Side-chain changes in a nanobody against ribonuclease P protein component 4

The target is ribonuclease P protein component 4: MRSRDKPDWQKKIAQERIDILFDLAKKELRKHPERSKRYVQLARKIGLRYNIRFSKEEKRKFCKSCNTLLVPGYTSEVRLDKKTHAMSIKCLECNTIYRYPYK

The starting nanobody, numbered sequentially and not by an antibody scheme, is: EVQLLESGGGEVQPGGSLRLSCAASGFTFSSNGMSWYRQAPGKQREWVSTISIRGSTYYAESVKGRFTISRDNAKNTLYLQMSSLRAEDTAVYYCATPAGPAPGLTEEDMAYWGQGTLVTVKP

Predicted starting complex, target first:
Amino acid sequence: MRSRDKPDWQKKIAQERIDILFDLAKKELRKHPERSKRYVQLARKIGLRYNIRFSKEEKRKFCKSCNTLLVPGYTSEVRLDKKTHAMSIKCLECNTIYRYPYK
Amino acid sequence: EVQLLESGGGEVQPGGSLRLSCAASGFTFSSNGMSWYRQAPGKQREWVSTISIRGSTYYAESVKGRFTISRDNAKNTLYLQMSSLRAEDTAVYYCATPAGPAPGLTEEDMAYWGQGTLVTVKP
């Protein structure tokens, strides 16, 4: 039985499209924030379709709840907690908080 | 209206060469991946080649080394240079595109298709 996974060449093109969409999301964020959200949403849909897992660093770039591109000091608030060795990222659009370990 | 029009098909001897063209209109050509497919008599349509937005090229194993996909964004034209042609390359060749935000990488993702151009490689 052959896997139903997409061929490697399709995953490479899908990754190229995801990268383009994140670049567009950054470019449009300040003037057209709803376009920016739609670009993030589409990039995520492409990733799901082609079984492309975002790295930890890539996941930190957007809000999983509302698709807002997360820019520290603009659309997100980043705090470091020395006691717990955690970084928290708060999406200022929907107030969802994400916590990540740091060193 | 999105339109794709293939040309350049014809009859050729084994070992010969042909260059197919696909004239595109009605969408932003340079912002979309483009693909070639083919359908031989009595067979399912099969993927031949894809060129991505950034110009990366990909080929079915059966045509690697013999076919070259390219595009001219200034002319909104997709090309397929075919060489070392064989009888099994006989098919109607189609260009296709998703013409939209999807990556457009499988046959079912292709929103627009040309009517095809026939390539016949004589026995």

All structures and effects on binding here come from a prediction model, not from measurement.

Round 1 puts glutamate in place of Ser52 and methionine in place of Arg54, both in the binder's CDR2. Ser52 rests on target Ile13 and hydrogen-bonds to Glu16, while Arg54 touches target Glu16 and Ile20 and forms a salt bridge with Asp23. The pair ranks worse than the start, which remains the template (the best design so far, on which each round builds). No reliable pose emerges. An acid beside Glu16 and a lost salt bridge are both plausible causes.

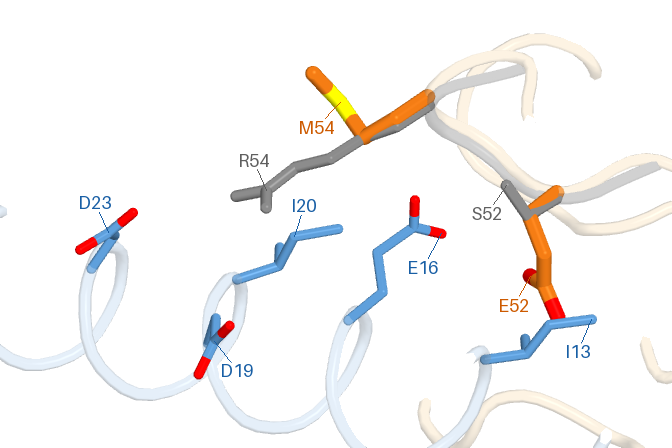
Glu52 and Met54 overlaid on the earlier pose near target Glu16 and Asp23, with old side chains gray, new ones orange and target residues blue. The close-ups each come from a single predicted structure, whose polar contacts are dashed; the discussion ignores those that don't recur across predictions.

Round 2 tries phenylalanine in place of Leu105 in CDR3, where leucine sits against target Gln10, Ile13, Ala14 and Tyr50. Computed binding holds about level, and the template is unchanged. The ring packs only against Ile13, but the binder's backbone picks up hydrogen bonds to target Tyr50 and Arg17, which may offset the lost contacts.

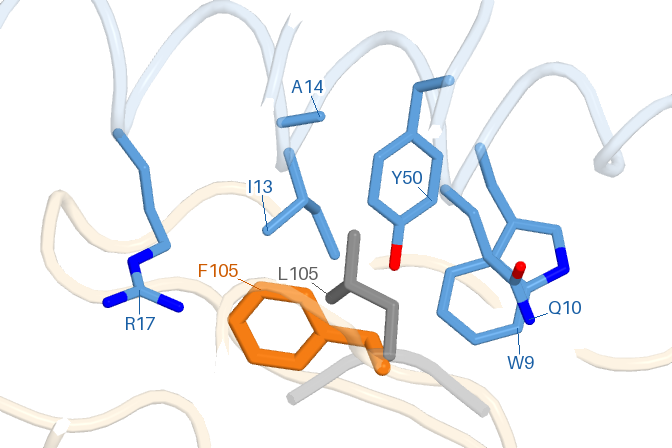
Phenylalanine in place of Leu105, among target Gln10, Ile13 and Tyr50.

In round 3, glutamate goes in place of Gly100, a CDR3 residue whose backbone hydrogen-bonds to target Arg17. This is predicted to destabilize the complex and is dropped. The model cannot place the variant with confidence. An acid might seem a good partner for arginine, but the loop may need glycine's small size or flexibility here.

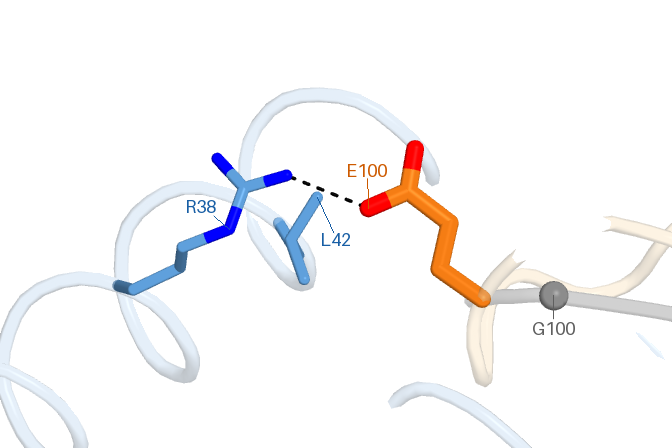
Glutamate in place of Gly100, with target Arg38 and Leu42.

Round 4 has glycine in place of Arg54, the CDR2 residue that contacts target Glu16, Ile20 and Asp23. The variant is less likely to bind, by the model, so arginine stays. The new pose is uncertain, but glycine can supply neither the charge for Asp23 nor the hydrocarbon stem that lies on Ile20, which probably explains the result.

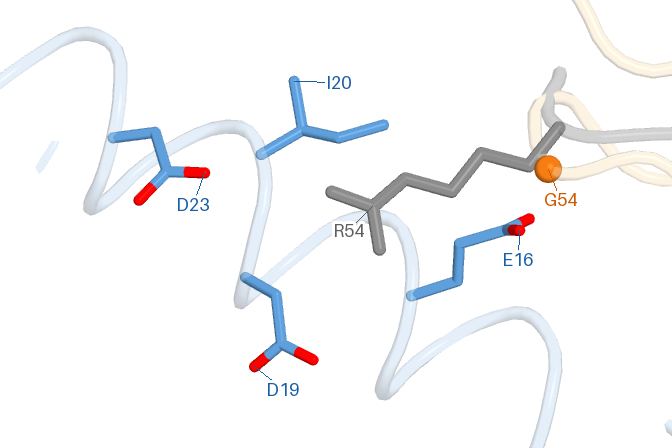
Glycine in place of Arg54, near target Glu16, Ile20 and Asp23.

Round 5 puts leucine in place of Gly33 in CDR1, which has no consistent contact with the target. Computed binding goes up, and this becomes the template. Leu33 only grazes target Ile13, while the backbone of binder Leu105 gains a hydrogen bond to target Tyr50. With so little direct contact, the benefit may come from supporting the neighboring loops.

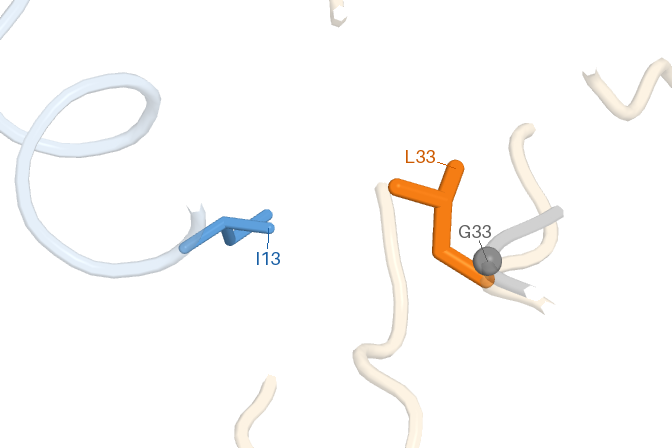
Leucine in place of Gly33, beside target Ile13.

Round 6 combines glutamine in place of Thr50 with arginine in place of Tyr58. Both CDR2 residues lie against target Trp9 and Ile13, and the tyrosine also meets target Lys12. The result is far inferior by the score and is discarded. It has no dependable pose. Long polar side chains probably suit this greasy patch poorly, though neither change can be blamed individually.

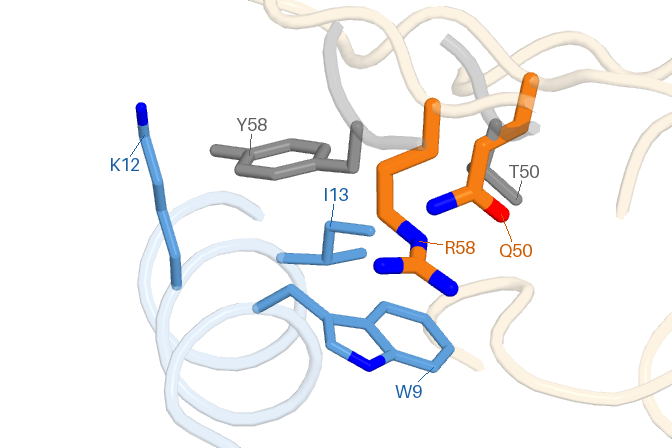
Binder Gln50 and Arg58 in place of threonine and tyrosine, with target Trp9, Lys12 and Ile13.

Round 7 brings proline in place of Tyr58 and isoleucine in place of Leu105. On the target, the tyrosine covers Trp9, Lys12 and Ile13, and the leucine covers Gln10, Ile13, Ala14 and Tyr50. The variant ranks about the same, and neither change is kept. Pro58 retains Trp9 and Ile13, while Ile105 gains a contact with Trp9 and binder Thr50 loses one. The patch stays under nonpolar cover, which may be enough.

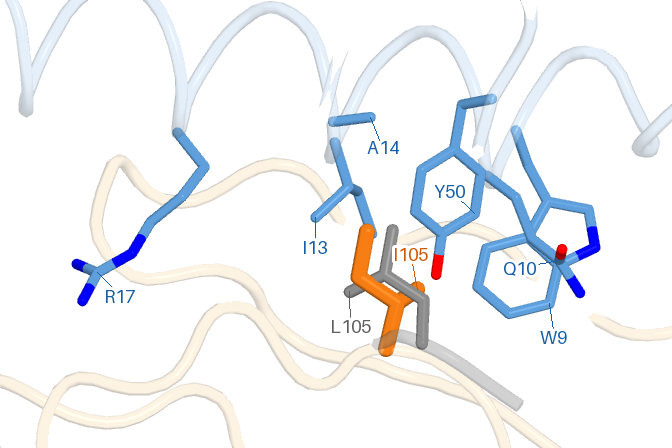
Isoleucine in place of Leu105, with target Trp9, Gln10, Ile13 and Tyr50.

Round 8 tests isoleucine in place of Pro101 in CDR3, whose contact is a backbone hydrogen bond to target Arg17. The change is predicted to stabilize the complex and joins the template. Ile101 packs against target Arg17 and Leu21 instead of making that bond. The likely gain is a branched side chain burying more of the helix's nonpolar surface.

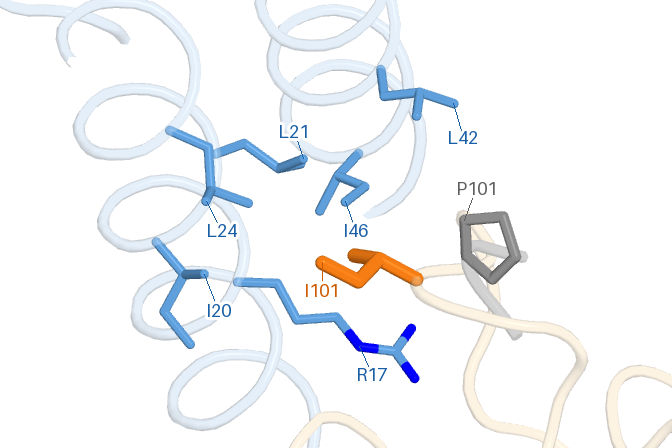
Isoleucine in place of Pro101, near target Arg17, Ile20 and Leu21.

Round 9 takes isoleucine in place of Leu105 by itself. The leucine now touches target Gln10, Ile13, Arg17 and Tyr50. By the model, the variant is about as likely to bind, so the template stands. Ile105 gives up Arg17 and a backbone bond to Tyr50 but reaches target Trp9 and Ala14, apparently an even trade between similar side chains.

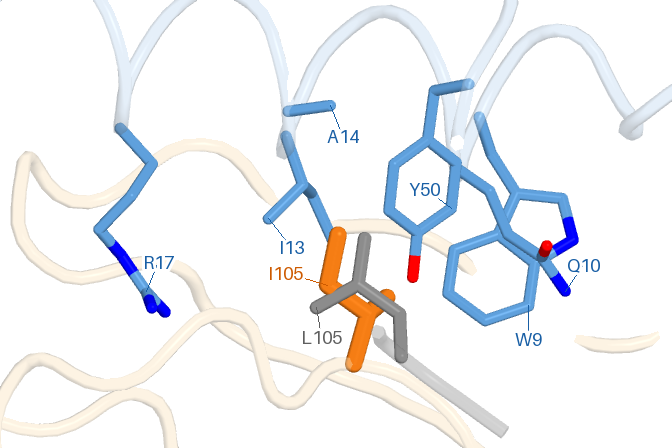
Isoleucine in place of Leu105, among target Trp9, Ala14, Arg17 and Tyr50.

Round 10 pairs leucine in place of Tyr58 with tyrosine in place of Thr106. Tyr58 lies on target Trp9, Lys12 and Ile13, whereas Thr106 in CDR3 just brushes target Gln10 and Arg49. Computed binding goes down sharply, and both changes are dropped. The model settles on no clear pose. Since proline is tolerated at 58 in round 7, crowding by the new ring at 106 is a reasonable suspicion, but nothing isolates it.

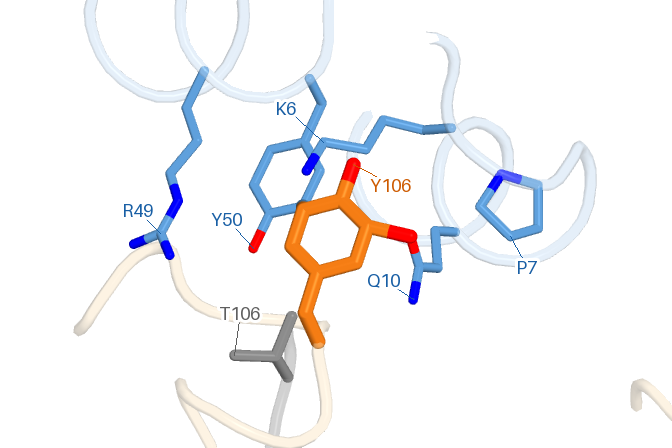
Tyrosine in place of Thr106, near target Lys6, Gln10 and Arg49.

In round 11, valine goes in place of Thr50, which rests on target Trp9. The two designs are about equal by the score, and threonine stays. Val50 touches both Trp9 and Ile13 of the target. Valine has nearly the shape of threonine, so compact size seems to matter more here than the hydroxyl.

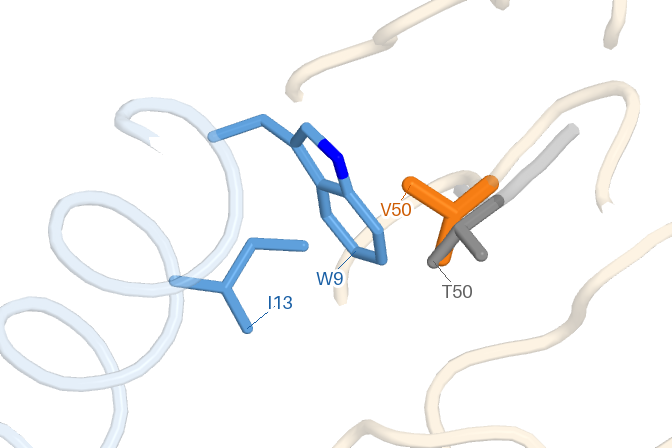
Valine in place of Thr50, with target Trp9 and Ile13.

Round 12 puts phenylalanine in place of Ser52, which sits against target Ile13 and hydrogen-bonds to Glu16. It ranks far worse and is rejected. There is no trustworthy pose to inspect, but the ring cannot make serine's hydrogen bond and is probably too large for a spot so close to the helix.

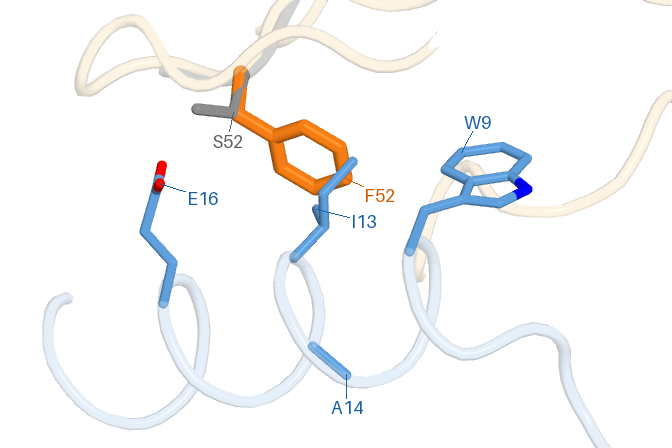
Phenylalanine in place of Ser52, overlaid on the earlier pose near target Ile13 and Glu16.

Round 13 tries asparagine in place of Pro98, a CDR3 residue in only marginal contact with target Arg17. The model makes this variant less likely to bind, and proline is retained. Asn98 has the same faint contact, so the interface does not explain the loss. Proline's rigidity may help shape the loop.

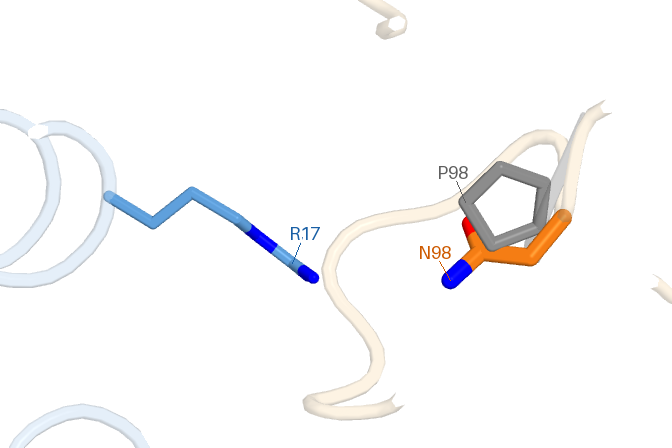
Asparagine in place of Pro98, beside target Arg17.

Round 14 has lysine in place of Ile53 and phenylalanine in place of Leu105. Ile53 in CDR2 leans on target Ile20 and bonds to Glu16 through its backbone, while Leu105 meets target Gln10, Ile13, Arg17 and Tyr50. The pair is predicted to destabilize the complex greatly and is not kept. Its pose is unresolved. Phenylalanine alone is neutral in round 2, on an earlier template, so a charge against nonpolar Ile20 is the likelier problem.

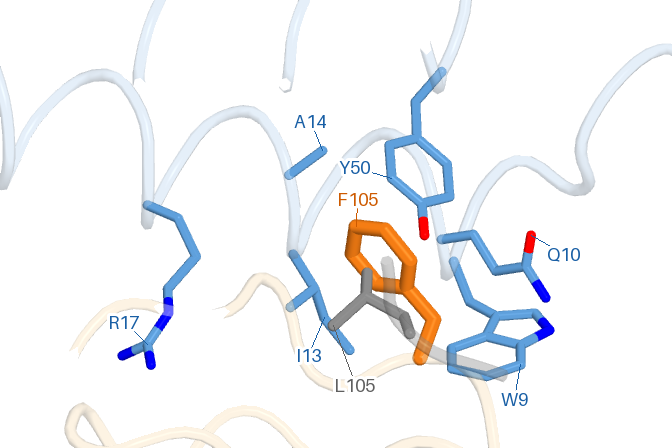
Phenylalanine in place of Leu105, with target Gln10, Ile13, Arg17 and Tyr50.

Round 15 puts isoleucine in place of Gly104 in CDR3, whose backbone hydrogen-bonds to target Arg17. By the score this is inferior, and glycine stays. The bond disappears, and Ile104 only skims target Arg49 and Tyr50. A branched residue may prevent the backbone shape that reaches Arg17.

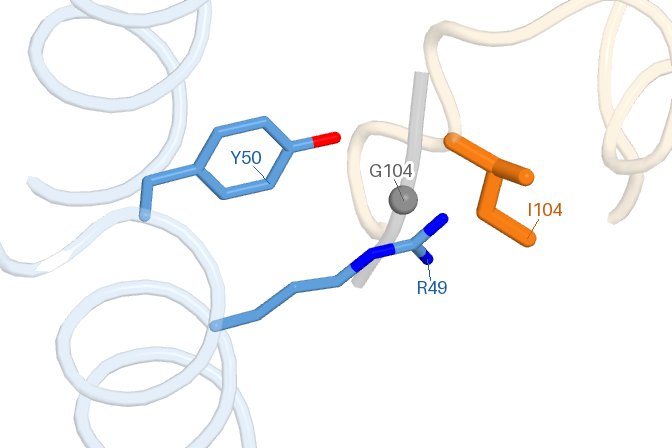
Isoleucine in place of Gly104, near target Arg49 and Tyr50.

Round 16 tests aspartate in place of Thr106, which lightly touches target Gln10 and Arg49. The variant ranks better and becomes the template. Asp106 forms salt bridges with target Lys6 and Arg49 and a hydrogen bond to Gln10. Binder Ile101 and Leu105 also gain backbone bonds to target Arg17 and Gln10, respectively. A short acid seems well matched to this positively charged corner.

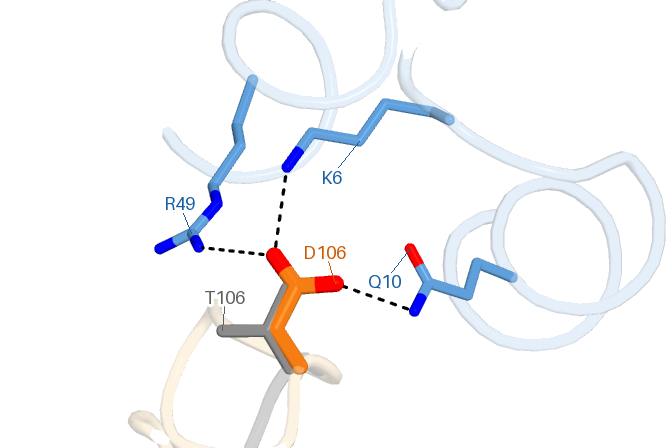
Aspartate in place of Thr106, with target Lys6, Gln10 and Arg49.

In round 17, proline goes in place of Leu105, which packs against target Gln10, Ile13, Arg17 and Tyr50 and makes backbone hydrogen bonds to Gln10 and Tyr50. Computed binding goes down, leaving the template as it is. Pro105 keeps much of the packing but neither bond, plausibly because proline lacks an amide hydrogen and restricts the backbone. A new salt bridge from binder Glu108 to target Arg49 does not make up the difference.

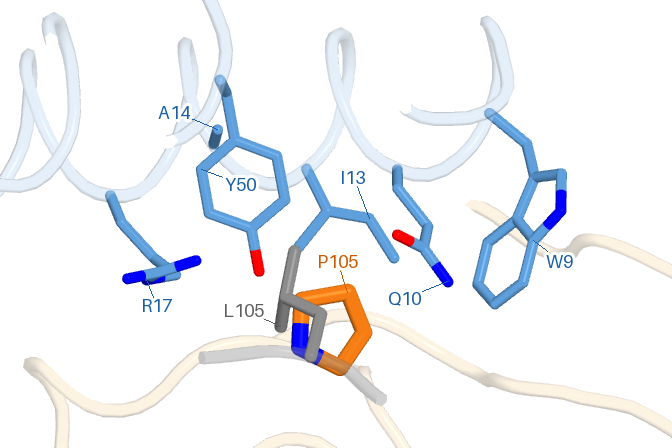
Proline in place of Leu105, among target Trp9, Gln10, Ile13 and Tyr50.

Round 18 combines glycine in place of Ser56 in CDR2 with alanine in place of Pro103 in CDR3. The serine hardly reaches target Glu16, and the proline rests on target Leu42. This variant is more likely to bind, by the model, and both changes are kept. Gly56 remains peripheral, Ala103 takes over a backbone bond to target Arg17 from binder Ala102, and binder Ile101 gains contact with target Ile20. Binder Asp106 loses its bridge to target Arg49. CDR3 may be settling into a better fit, but either change could be responsible.

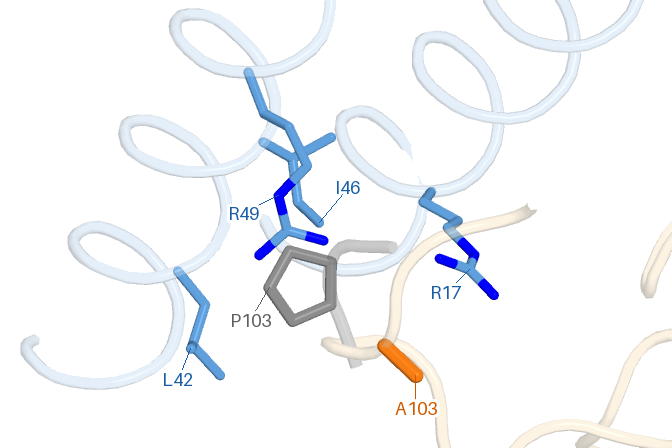
Alanine in place of Pro103, near target Arg17, Leu42 and Ile46.

The best design overall carries Leu33, Gly56, Ile101, Ala103 and Asp106. It ranks far better than the start and has a confidently predicted interface. Its sequence is: EVQLLESGGGEVQPGGSLRLSCAASGFTFSSNLMSWYRQAPGKQREWVSTISIRGGTYYAESVKGRFTISRDNAKNTLYLQMSSLRAEDTAVYYCATPAGIAAGLDEEDMAYWGQGTLVTVKP

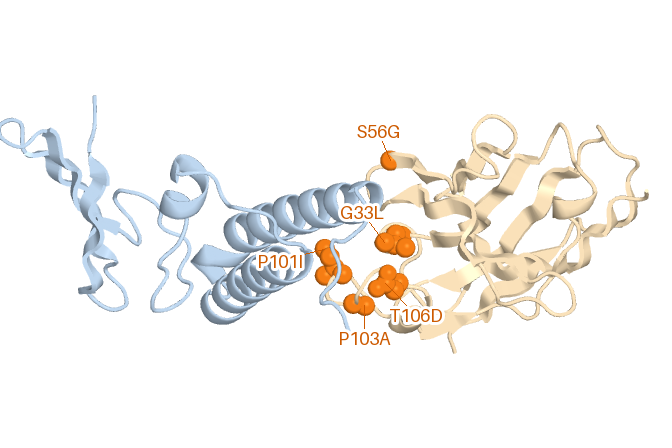
The whole final complex, with the target pale blue, the binder pale orange and side chains that differ from the start as orange spheres.

The predictions favor a binder whose CDR2 and CDR3 both engage the target's helical stretch from Trp9 to Asp23. Target Trp9 and Ile13 want largely nonpolar cover, supplied by the binder's framework Trp47, a compact threonine or valine at 50, and Tyr58. Further along, the favored CDR2 has a small hydrogen-bonding serine at 52 for target Glu16, a hydrophobic residue at 53 for target Ile20, and arginine at 54 for target Asp23. In CDR1, leucine at 33 is preferred to glycine despite making little contact.

In CDR3, the model favors a branched hydrophobic residue at 101 against target Arg17, Ile20 and Leu21, and a loop whose backbone can hydrogen-bond to Arg17. Position 105 suits leucine, with isoleucine or phenylalanine about equal, and 106 suits aspartate facing target Lys6 and Gln10. Binder Gly56 and Ala103 are supported only as a pair.

The same predictions argue against bulk at binder position 52, stripping the side chain from 54, proline at 105, and the replacements tried for Pro98, Gly100 and Gly104, which probably shape the loop. Long polar or charged residues at 50, 53 and 58, and a large ring at 106, also look unfavorable, although that evidence comes only from paired changes.